# Fitting a helical minibinder to bacterial ADP-ribose pyrophosphatase

This site on bacterial ADP-ribose pyrophosphatase mixes nonpolar side chains, acidic groups and glycine-rich loops with exposed backbone. A binder must displace water from this surface and compensate for the hydrogen bonds lost along with it. All structures and binding changes here are computed predictions, not measurements.

Target sequence: MRAGAAPGRGLRAGSGEVEQGPVAPSHAGFFALDLWHLRHRRFDGEMSPRLTREVFVAGDAVTVLPYDPVRDRVLLVEQLRMGPLGRGDPLPWQLEAIAGRIDPGETPEDAARREAIEEAGLVLGCLKKVAEYYPTPGAVTEYLYSYVALCDLPDGVAGVFGAAEEAEDIKGHLLAFDRLVEVMAAGEIGNAPLLLTVLWLQRERDRLRG

Starting binder: MTEEEKEKKLKKTIDDARGMLKIIGQLMDEYEKTYKKSGDEKKKAKMLRIIGKHIDQLIKYLEEQAKQ

Folding the sequences together gives this model.
């Protein structure tokens, strides 16, 4: 996690003063659930009482949406996701940008390029940063970096990707941009990173096409 | 189908096939630069399978165009 910004002319009014007390794991597996004890300086100037908070610890990640500005099309991936499944969604498969965890020592851009090869067999061109952000800042540590990548996407690049020995099952969808907008309007995009990226692309598409 | 339509279809098929071949070449370049030297046999094998999948997709694409 990056150090906070220097004091300055930002809109945020928080003091930056946090007294960290004990942190105890409640669960440690693929993910971690930590129980935090802390105090912080309140907006009224007083220190808070000792607070107890559960924190879901997840690694940082990237998403990257390949975009072909000449052919005006994108490549989406589709896969079964545990969040929707655990919520009881009757169709827990998600349409997404290419996504993956950032490995130790990797930059977000390196991770995006690696995941594109591994998930979709694509070597990305120029990366355009959409945003970096906390998808779920209330209790989840994950920090996400979202990109659009300029690529050639000829007919035939879509398919089923993933390694059976690693239980990966990822389907590629090659879509015209106008069809992507229809898919979004129909409610078929159920995840914030892709929604945010499509909205960014709607704004920037004319400039990217020249 | 008119001759003009046949010419446009041929050009599109060749343009798309060239694009797919370019992707295959880029993946082979990545294999040599990164995965071949890694010493990690699982990564090497995975990269070769990805290249193979792209070649299979190109073959399928050309076969579909030949039926039309």
């Amino acid at each position: 996690m990056r150090a906070g910004a220097a004091p300055g002319r930002g809109l945020r009014a928080g003091s930056g003063e946090v007294e960290q007390g004990p942190v105890a794991p409640s669960h440690a597996g693929f993910f971690a659930l930590d129980l935090w004890h802390l105090r912080h300086r309140r907006f009224d100037g007083e220190m808070s009482p000792r607070l107890t908070r559960e924190v879901f610890v997840a690694g940082d990640a990237v998403t990257v949406l390949p975009y072909d500005p000449v052919r005006d099309r994108v490549l989406l991936v589709e896969q079964l996701r545990m969040g929707p499944l655990g919520r009881g969604d009757p169709l827990p498969w998600q349409l997404e940008a290419i996504a993956g965890r950032i490995d130790p020592g990797e930059t977000p851009e390196d991770a995006a390029r690696r995941e594109a090869i591994e998930e979709a067999g694509l070597v990305l061109g120029c990366l355009k940063k959409v945003a970096e952000y906390y998808p779920t800042p209330g209790a989840v540590t994950e920090y996400l970096y979202s990109y659009v990548a300029l690529c050639d996407l000829p007919d035939g690049v879509a398919g089923v990707f993933g390694a059976a020995e690693e239980a990966e099952d990822i389907k590629g969808h090659l879509l015209a941009f106008d069809r992507l907008v229809e898919v979004m309007a129909a409610g078929e995009i159920g995840n914030a990173p892709l929604l945010l990226t499509v909205l960014w692309l709607q704004r920037e598409r004319d400039r990217l096409r020249g | 189908m008119t001759e003009e339509e046949k010419e446009k279809k041929l050009k599109k098929t060749i343009d798309d096939a060239r694009g797919m071949l370019k992707i295959i070449g880029q993946l082979m370049d990545e294999y040599e630069k990164t995965y071949k030297k890694s010493g990690d046999e699982k990564k090497k094998a995975k990269m070769l399978r990805i290249i193979g999948k792209h070649i299979d997709q190109l073959i399928k694409y050309l076969e579909e165009q030949a039926k039309q």

The binder has 68 residues and meets the target with two helices. Below, residues numbered up to 68 are the binder's, and higher numbers are the target's. Each variant is built on and compared with the incumbent, the best design so far.

## 1. L27E/I50Q

On helix 1, L27 rests against target I117, G121 and V123, while I50 on helix 2 also meets I117. Is L27E/I50Q likely to reinforce the interaction?

No, it is likely to undermine it severely, and the starting design stays. No reliable bound arrangement emerges. Polar groups probably suit this nonpolar patch poorly, though either mutation could be responsible.

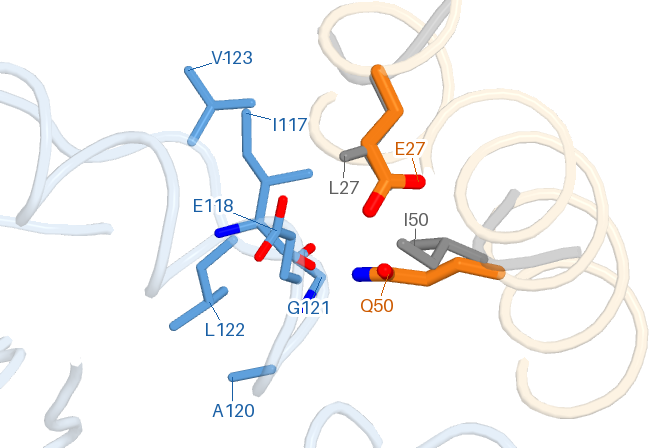
L27E/I50Q is laid onto the earlier design's pose near I117, G121 and V123, with old side chains gray, new ones orange and target residues blue. The close-ups each come from a single predicted structure, whose polar contacts are dashed; the text counts only contacts that most of the models share.

## 2. G19S/Q57L

G19 on helix 1 only grazes target P154, and Q57 on helix 2 skims G156, A158 and G159. How does G19S/Q57L compare with the incumbent?

It is predicted to outperform it, and both mutations carry forward. S19 hydrogen-bonds to R71 and sits against P154, while L57 lies on A158, G159 and F161. Either may help by turning a glancing contact into a closer fit.

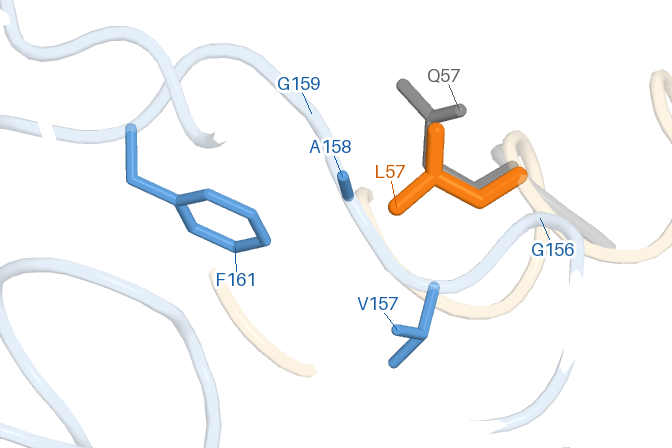
Q57L is shown beside target G156 to G159 and F161.

## 3. M20H/V47 from M47

M20 on helix 1 contacts target P154 and G156, and M47 on helix 2 leans on I117. Can M20H/M47V out-bind the incumbent?

Yes, by a wide predicted margin, and it becomes the incumbent. H20 fits against P154 and V157 and hydrogen-bonds to the D155 backbone. V47 hardly reaches I117, but binder Y35 gains a hydrogen bond to E118. Histidine may anchor the loop while the shorter valine lets its neighbours settle.

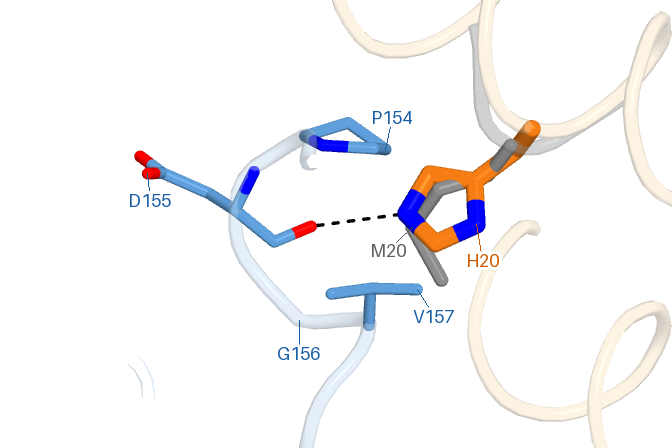
M20H is shown with target P154 to V157.

## 4. K46H/L57N

On helix 2, K46 bonds to the backbone of target E118 and pairs with E168, while L57 covers G159 and V160. Should K46H/L57N be avoided?

Not necessarily: predicted binding is about equal, and the incumbent stays. H46 keeps the backbone bond without the salt bridge, and N57 merely brushes the loop. New backbone bonds from binder D16 and K53 may offset the losses.

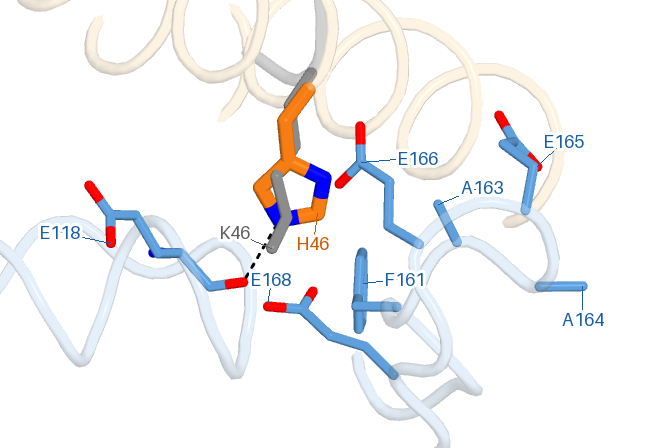
K46H appears among target E118, E165, E166 and E168.

## 5. E7K/D15S

On helix 1, E7 has no lasting target contact, and D15 makes a backbone hydrogen bond with target R71. Is E7K/D15S likely to strengthen the interaction?

No, binding is likely left as is, and neither mutation is kept. K7 finds no partner and S15 only grazes R71, suggesting that both positions are peripheral.

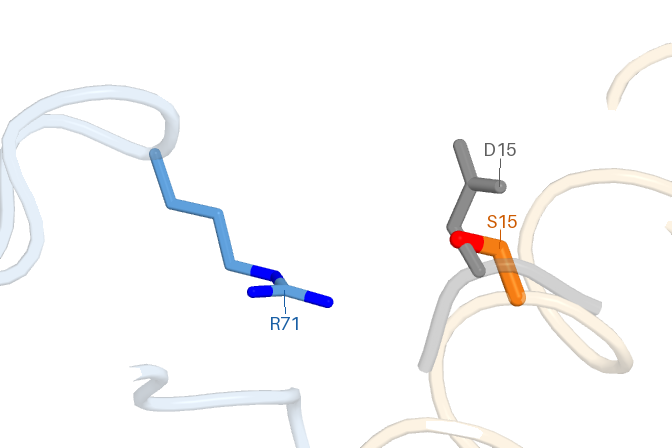
D15S is shown beside target R71.

## 6. S19Y/H20I

S19 hydrogen-bonds to target R71 and D152, while H20 holds P154, V157 and the D155 backbone. How does S19Y/H20I measure up to the incumbent?

It falls far short in predicted affinity and is dropped. Y19 still reaches D152 and P154, but I20 disengages, and binder K22 loses its salt bridge to D152. The missing histidine anchor, the tyrosine's bulk or both may unseat helix 1.

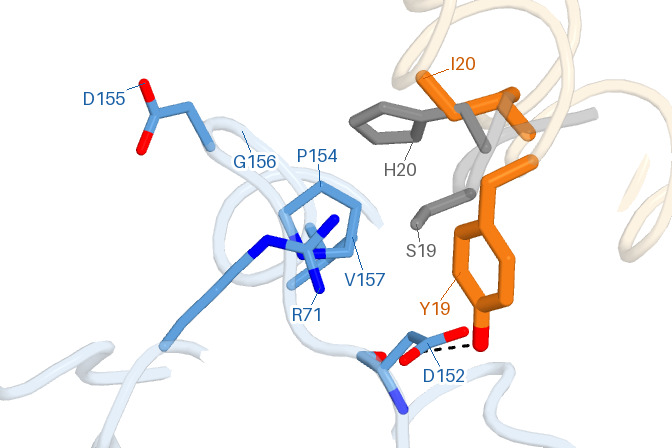
S19Y/H20I appears with target R71, D152 and P154 to V157.

## 7. K12V/L27F

K12 on helix 1 forms a salt bridge with target D155, and L27 occupies the patch of I117, G121 and V123. Can K12V/L27F bind more tightly than the incumbent?

No, its modelled binding is much weaker. V12 loses the salt bridge. F27 keeps the patch and adds L122, but binder H20 and L57 each give up a loop contact. The lost charge pair may be costly, or the ring may shift the binder.

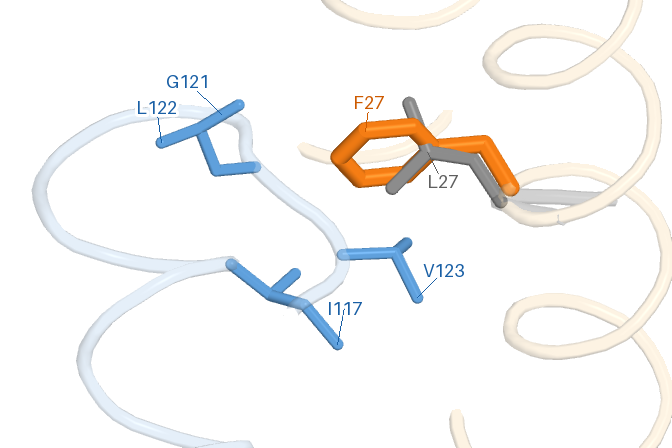
L27F is shown against target I117, G121, L122 and V123.

## 8. L27H/K53L

L27 covers the same patch, while K53 on helix 2 bonds to the backbone of target G159 and lies along V160. Should L27H/K53L be avoided?

Yes, predicted binding drops sharply. The variant cannot be placed on the target with confidence, so its contacts are unknown. A polar ring at 27 and the loss of a hydrogen-bond donor at 53 are both plausible causes.

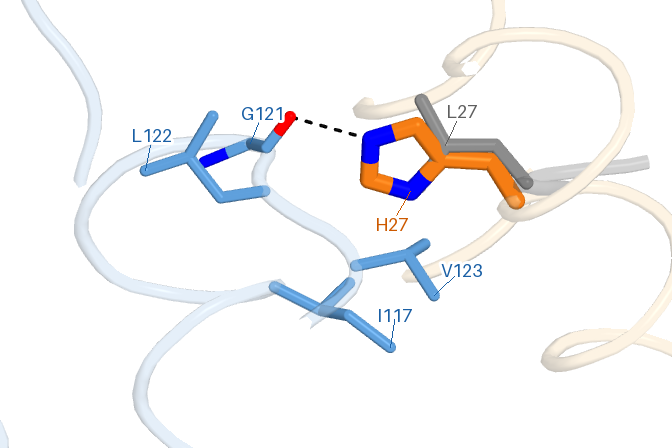
L27H appears beside target I117 and G121 to V123.

## 9. Q26I/R49E

Q26 on helix 1 touches target V123, while R49 on helix 2 has no steady partner in the incumbent. Is Q26I/R49E likely to reinforce binding?

No, it likely weakens it, and the incumbent stands. I26 still meets V123, and E49 just brushes A164. The new negative charge may be unwelcome near target E165, E166 and E168, although the contacts show no direct repulsion.

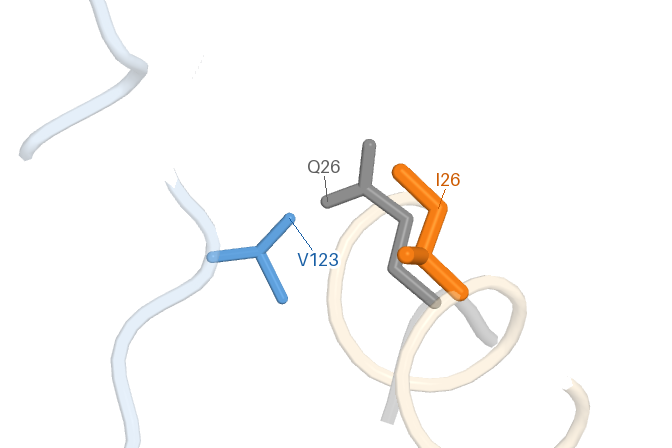
Q26I is shown with target V123.

## 10. S19R/V47M

S19 bonds to target R71 and D152, and V47 sits at the edge of I117. How does S19R/V47M compare with the incumbent?

Its predicted affinity is lower, so it is set aside. R19 pairs with D152 but brings positive charge close to R71. The restored M47 regains I117, while binder Y35 loses its bond to E118. These costs apparently outweigh the added contacts.

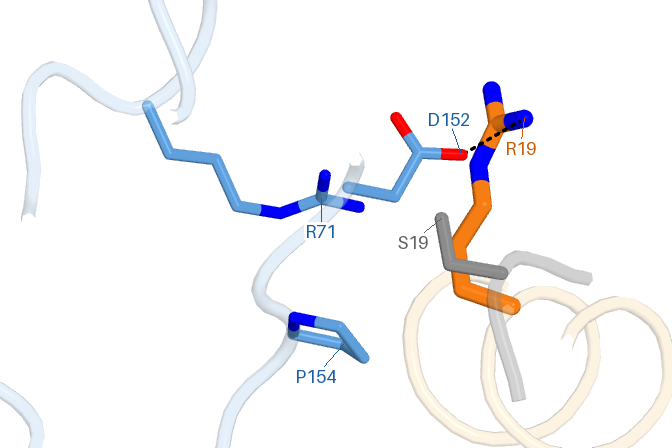
S19R appears with target R71, D152 and P154.

## 11. S19I/H54R

S19 lies against target D152 and P154 and bonds to R71 and D152. H54 on helix 2 bonds to the G121 backbone and touches V160. Can S19I/H54R out-bind the incumbent?

Yes, it is predicted to, and both mutations are kept. I19 retains the packing without serine's hydrogen bonds. R54 bonds to the backbones of A120, G121 and V157. Arginine's reach and multiple donors may tie the two target segments together, though its effect is not isolated.

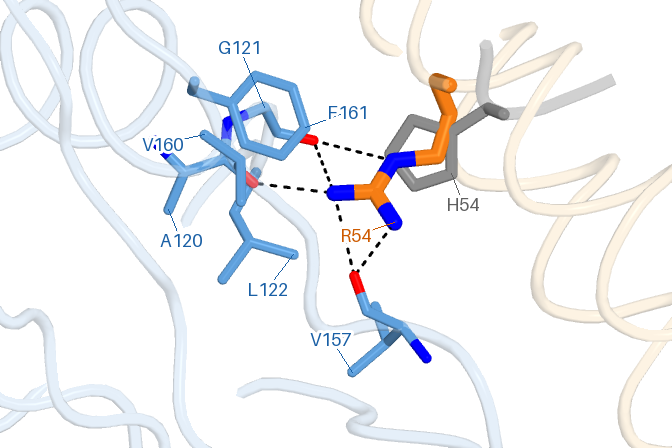
H54R is shown among target A120, G121, V157 and V160.

## 12. L27Y/Y61N

L27 sits on target I117, G121 and V123, and Y61 on helix 2 rests against D155. Should L27Y/Y61N be adopted or avoided?

It is best avoided, as computed binding falls steeply and no dependable complex emerges. Tyrosine may be too large or polar for leucine's place, and asparagine offers D155 less surface.

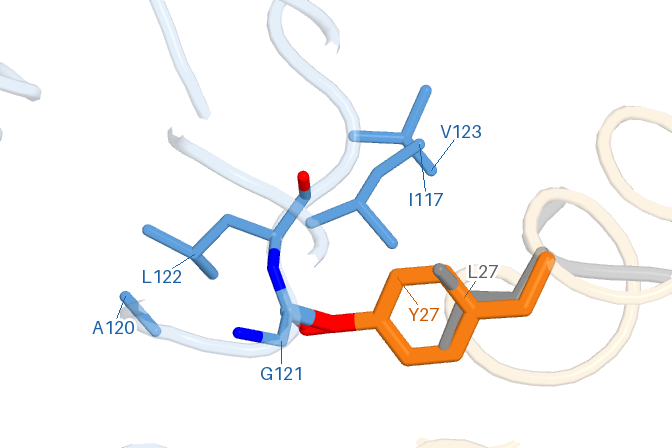
L27Y appears near target I117 and A120 to V123.

## 13. I19W/Y61V

I19 contacts target D152 and P154, and Y61 contacts D155. Is I19W/Y61V likely to strengthen the interaction?

No, it likely undermines it, and the incumbent remains. W19 additionally reaches L122 and V157, but V61 loses contact and binder H20 releases P154, D155 and G156. The large ring may gain its contacts at the histidine's expense.

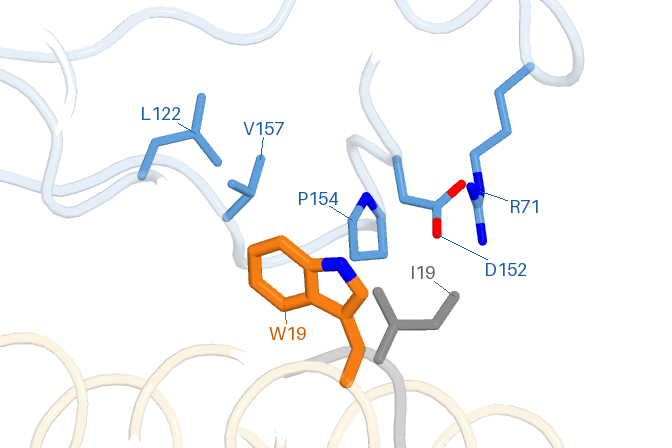
I19W is shown with target L122, D152, P154 and V157.

## 14. K46R/R54W

K46 pairs with target E118, E166 and E168, while R54 bonds to the A120, G121 and V157 backbones. How does K46R/R54W fare against the incumbent?

It trails far behind in predicted affinity. R46 keeps only E168 as a salt-bridge partner. W54 lies against P154, V157 and V160 but hydrogen-bonds only to G121. Extra nonpolar contact seems a poor substitute for these polar links.

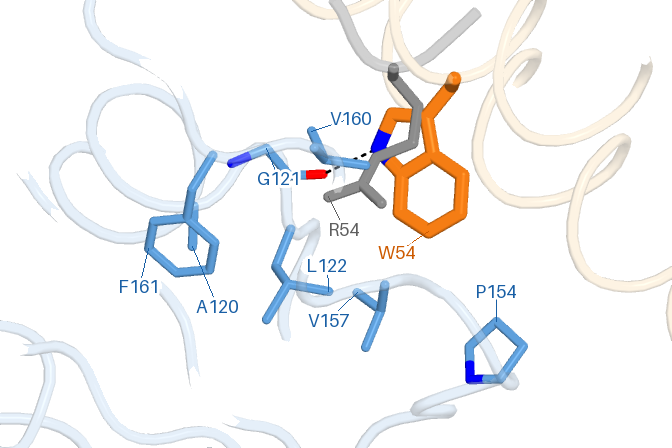
R54W appears among target A120, G121, P154, V157 and V160.

## 15. L57P/Y61H

L57 lies on target G159 and F161, and Y61 on D155. Can L57P/Y61H out-bind the incumbent?

No, it is predicted to fall short. Neither new residue holds a steady contact. Since a variant with asparagine at 57 ties, proline's strain on the helix or the loss of Y61 may matter more than leucine's absence.

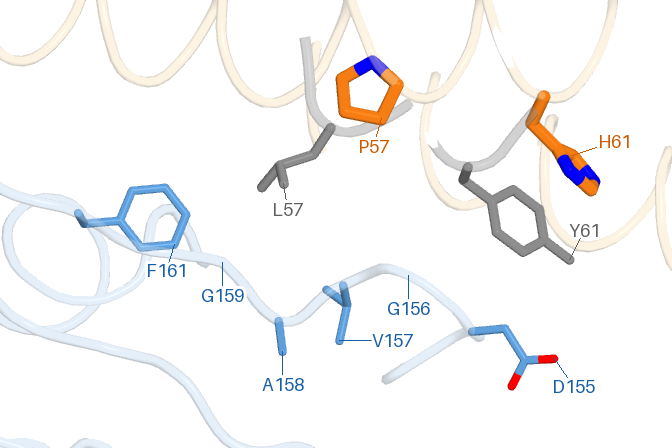
L57P/Y61H is shown beside target D155 to G159 and F161.

## 16. K12T/D16R

On helix 1, K12 pairs with target D155, while D16 touches P154 and sits near the like-charged D155. Should K12T/D16R be avoided?

Yes, expected binding drops greatly. T12 loses contact, and R16 takes over the D155 salt bridge but approaches target R73. Moving the positive charge may simply trade one repulsion for another, which does not fully explain so large a loss.

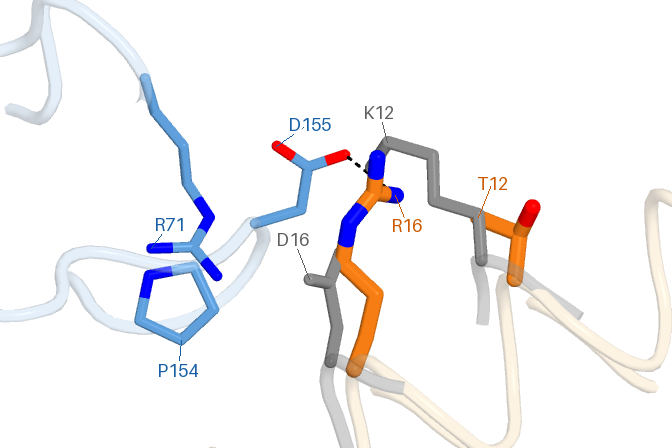
K12T/D16R appears with target R71, P154 and D155.

## What this target wants from a binder

The best design is variant 11, which carries G19I/M20H/M47V/H54R/Q57L relative to the start. It is predicted to bind far better, with a confidently modelled interface.

Final binder: MTEEEKEKKLKKTIDDARIHLKIIGQLMDEYEKTYKKSGDEKKKAKVLRIIGKRIDLLIKYLEEQAKQ

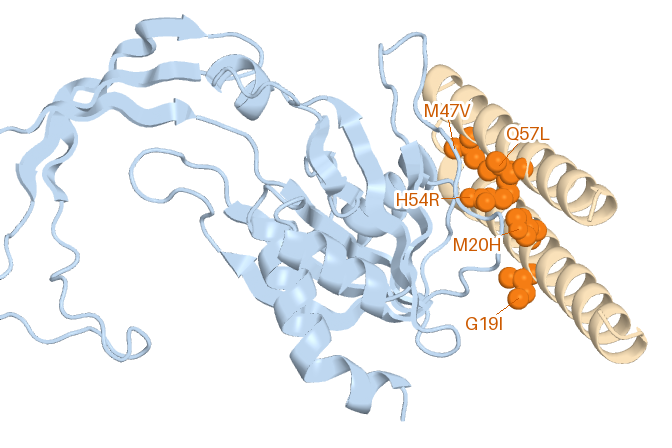
The final complex shows the target in pale blue and the binder in pale orange, with side chains that differ from the start as orange spheres.

Because mutations come in pairs, preferences at single positions are inferences. On helix 1, the predictions favor leucine at 27 against target I117, G121 and V123. Along the target loop from D152 to G156, they favor lysine at 12, isoleucine or serine at 19, and a backbone-bonding histidine at 20.

On helix 2, they favor arginine at 54 and lysine at 53 as donors to exposed backbone, a compact valine at 47 and tyrosine at 61. K46 and L57 appear more replaceable.

The predictions argue against polar or aromatic residues at 27, very large side chains at 19, tryptophan at 54, glutamate at 49, proline at 57 and removal of the charge at 12. They favor close aliphatic packing with well-placed hydrogen-bond donors over added bulk.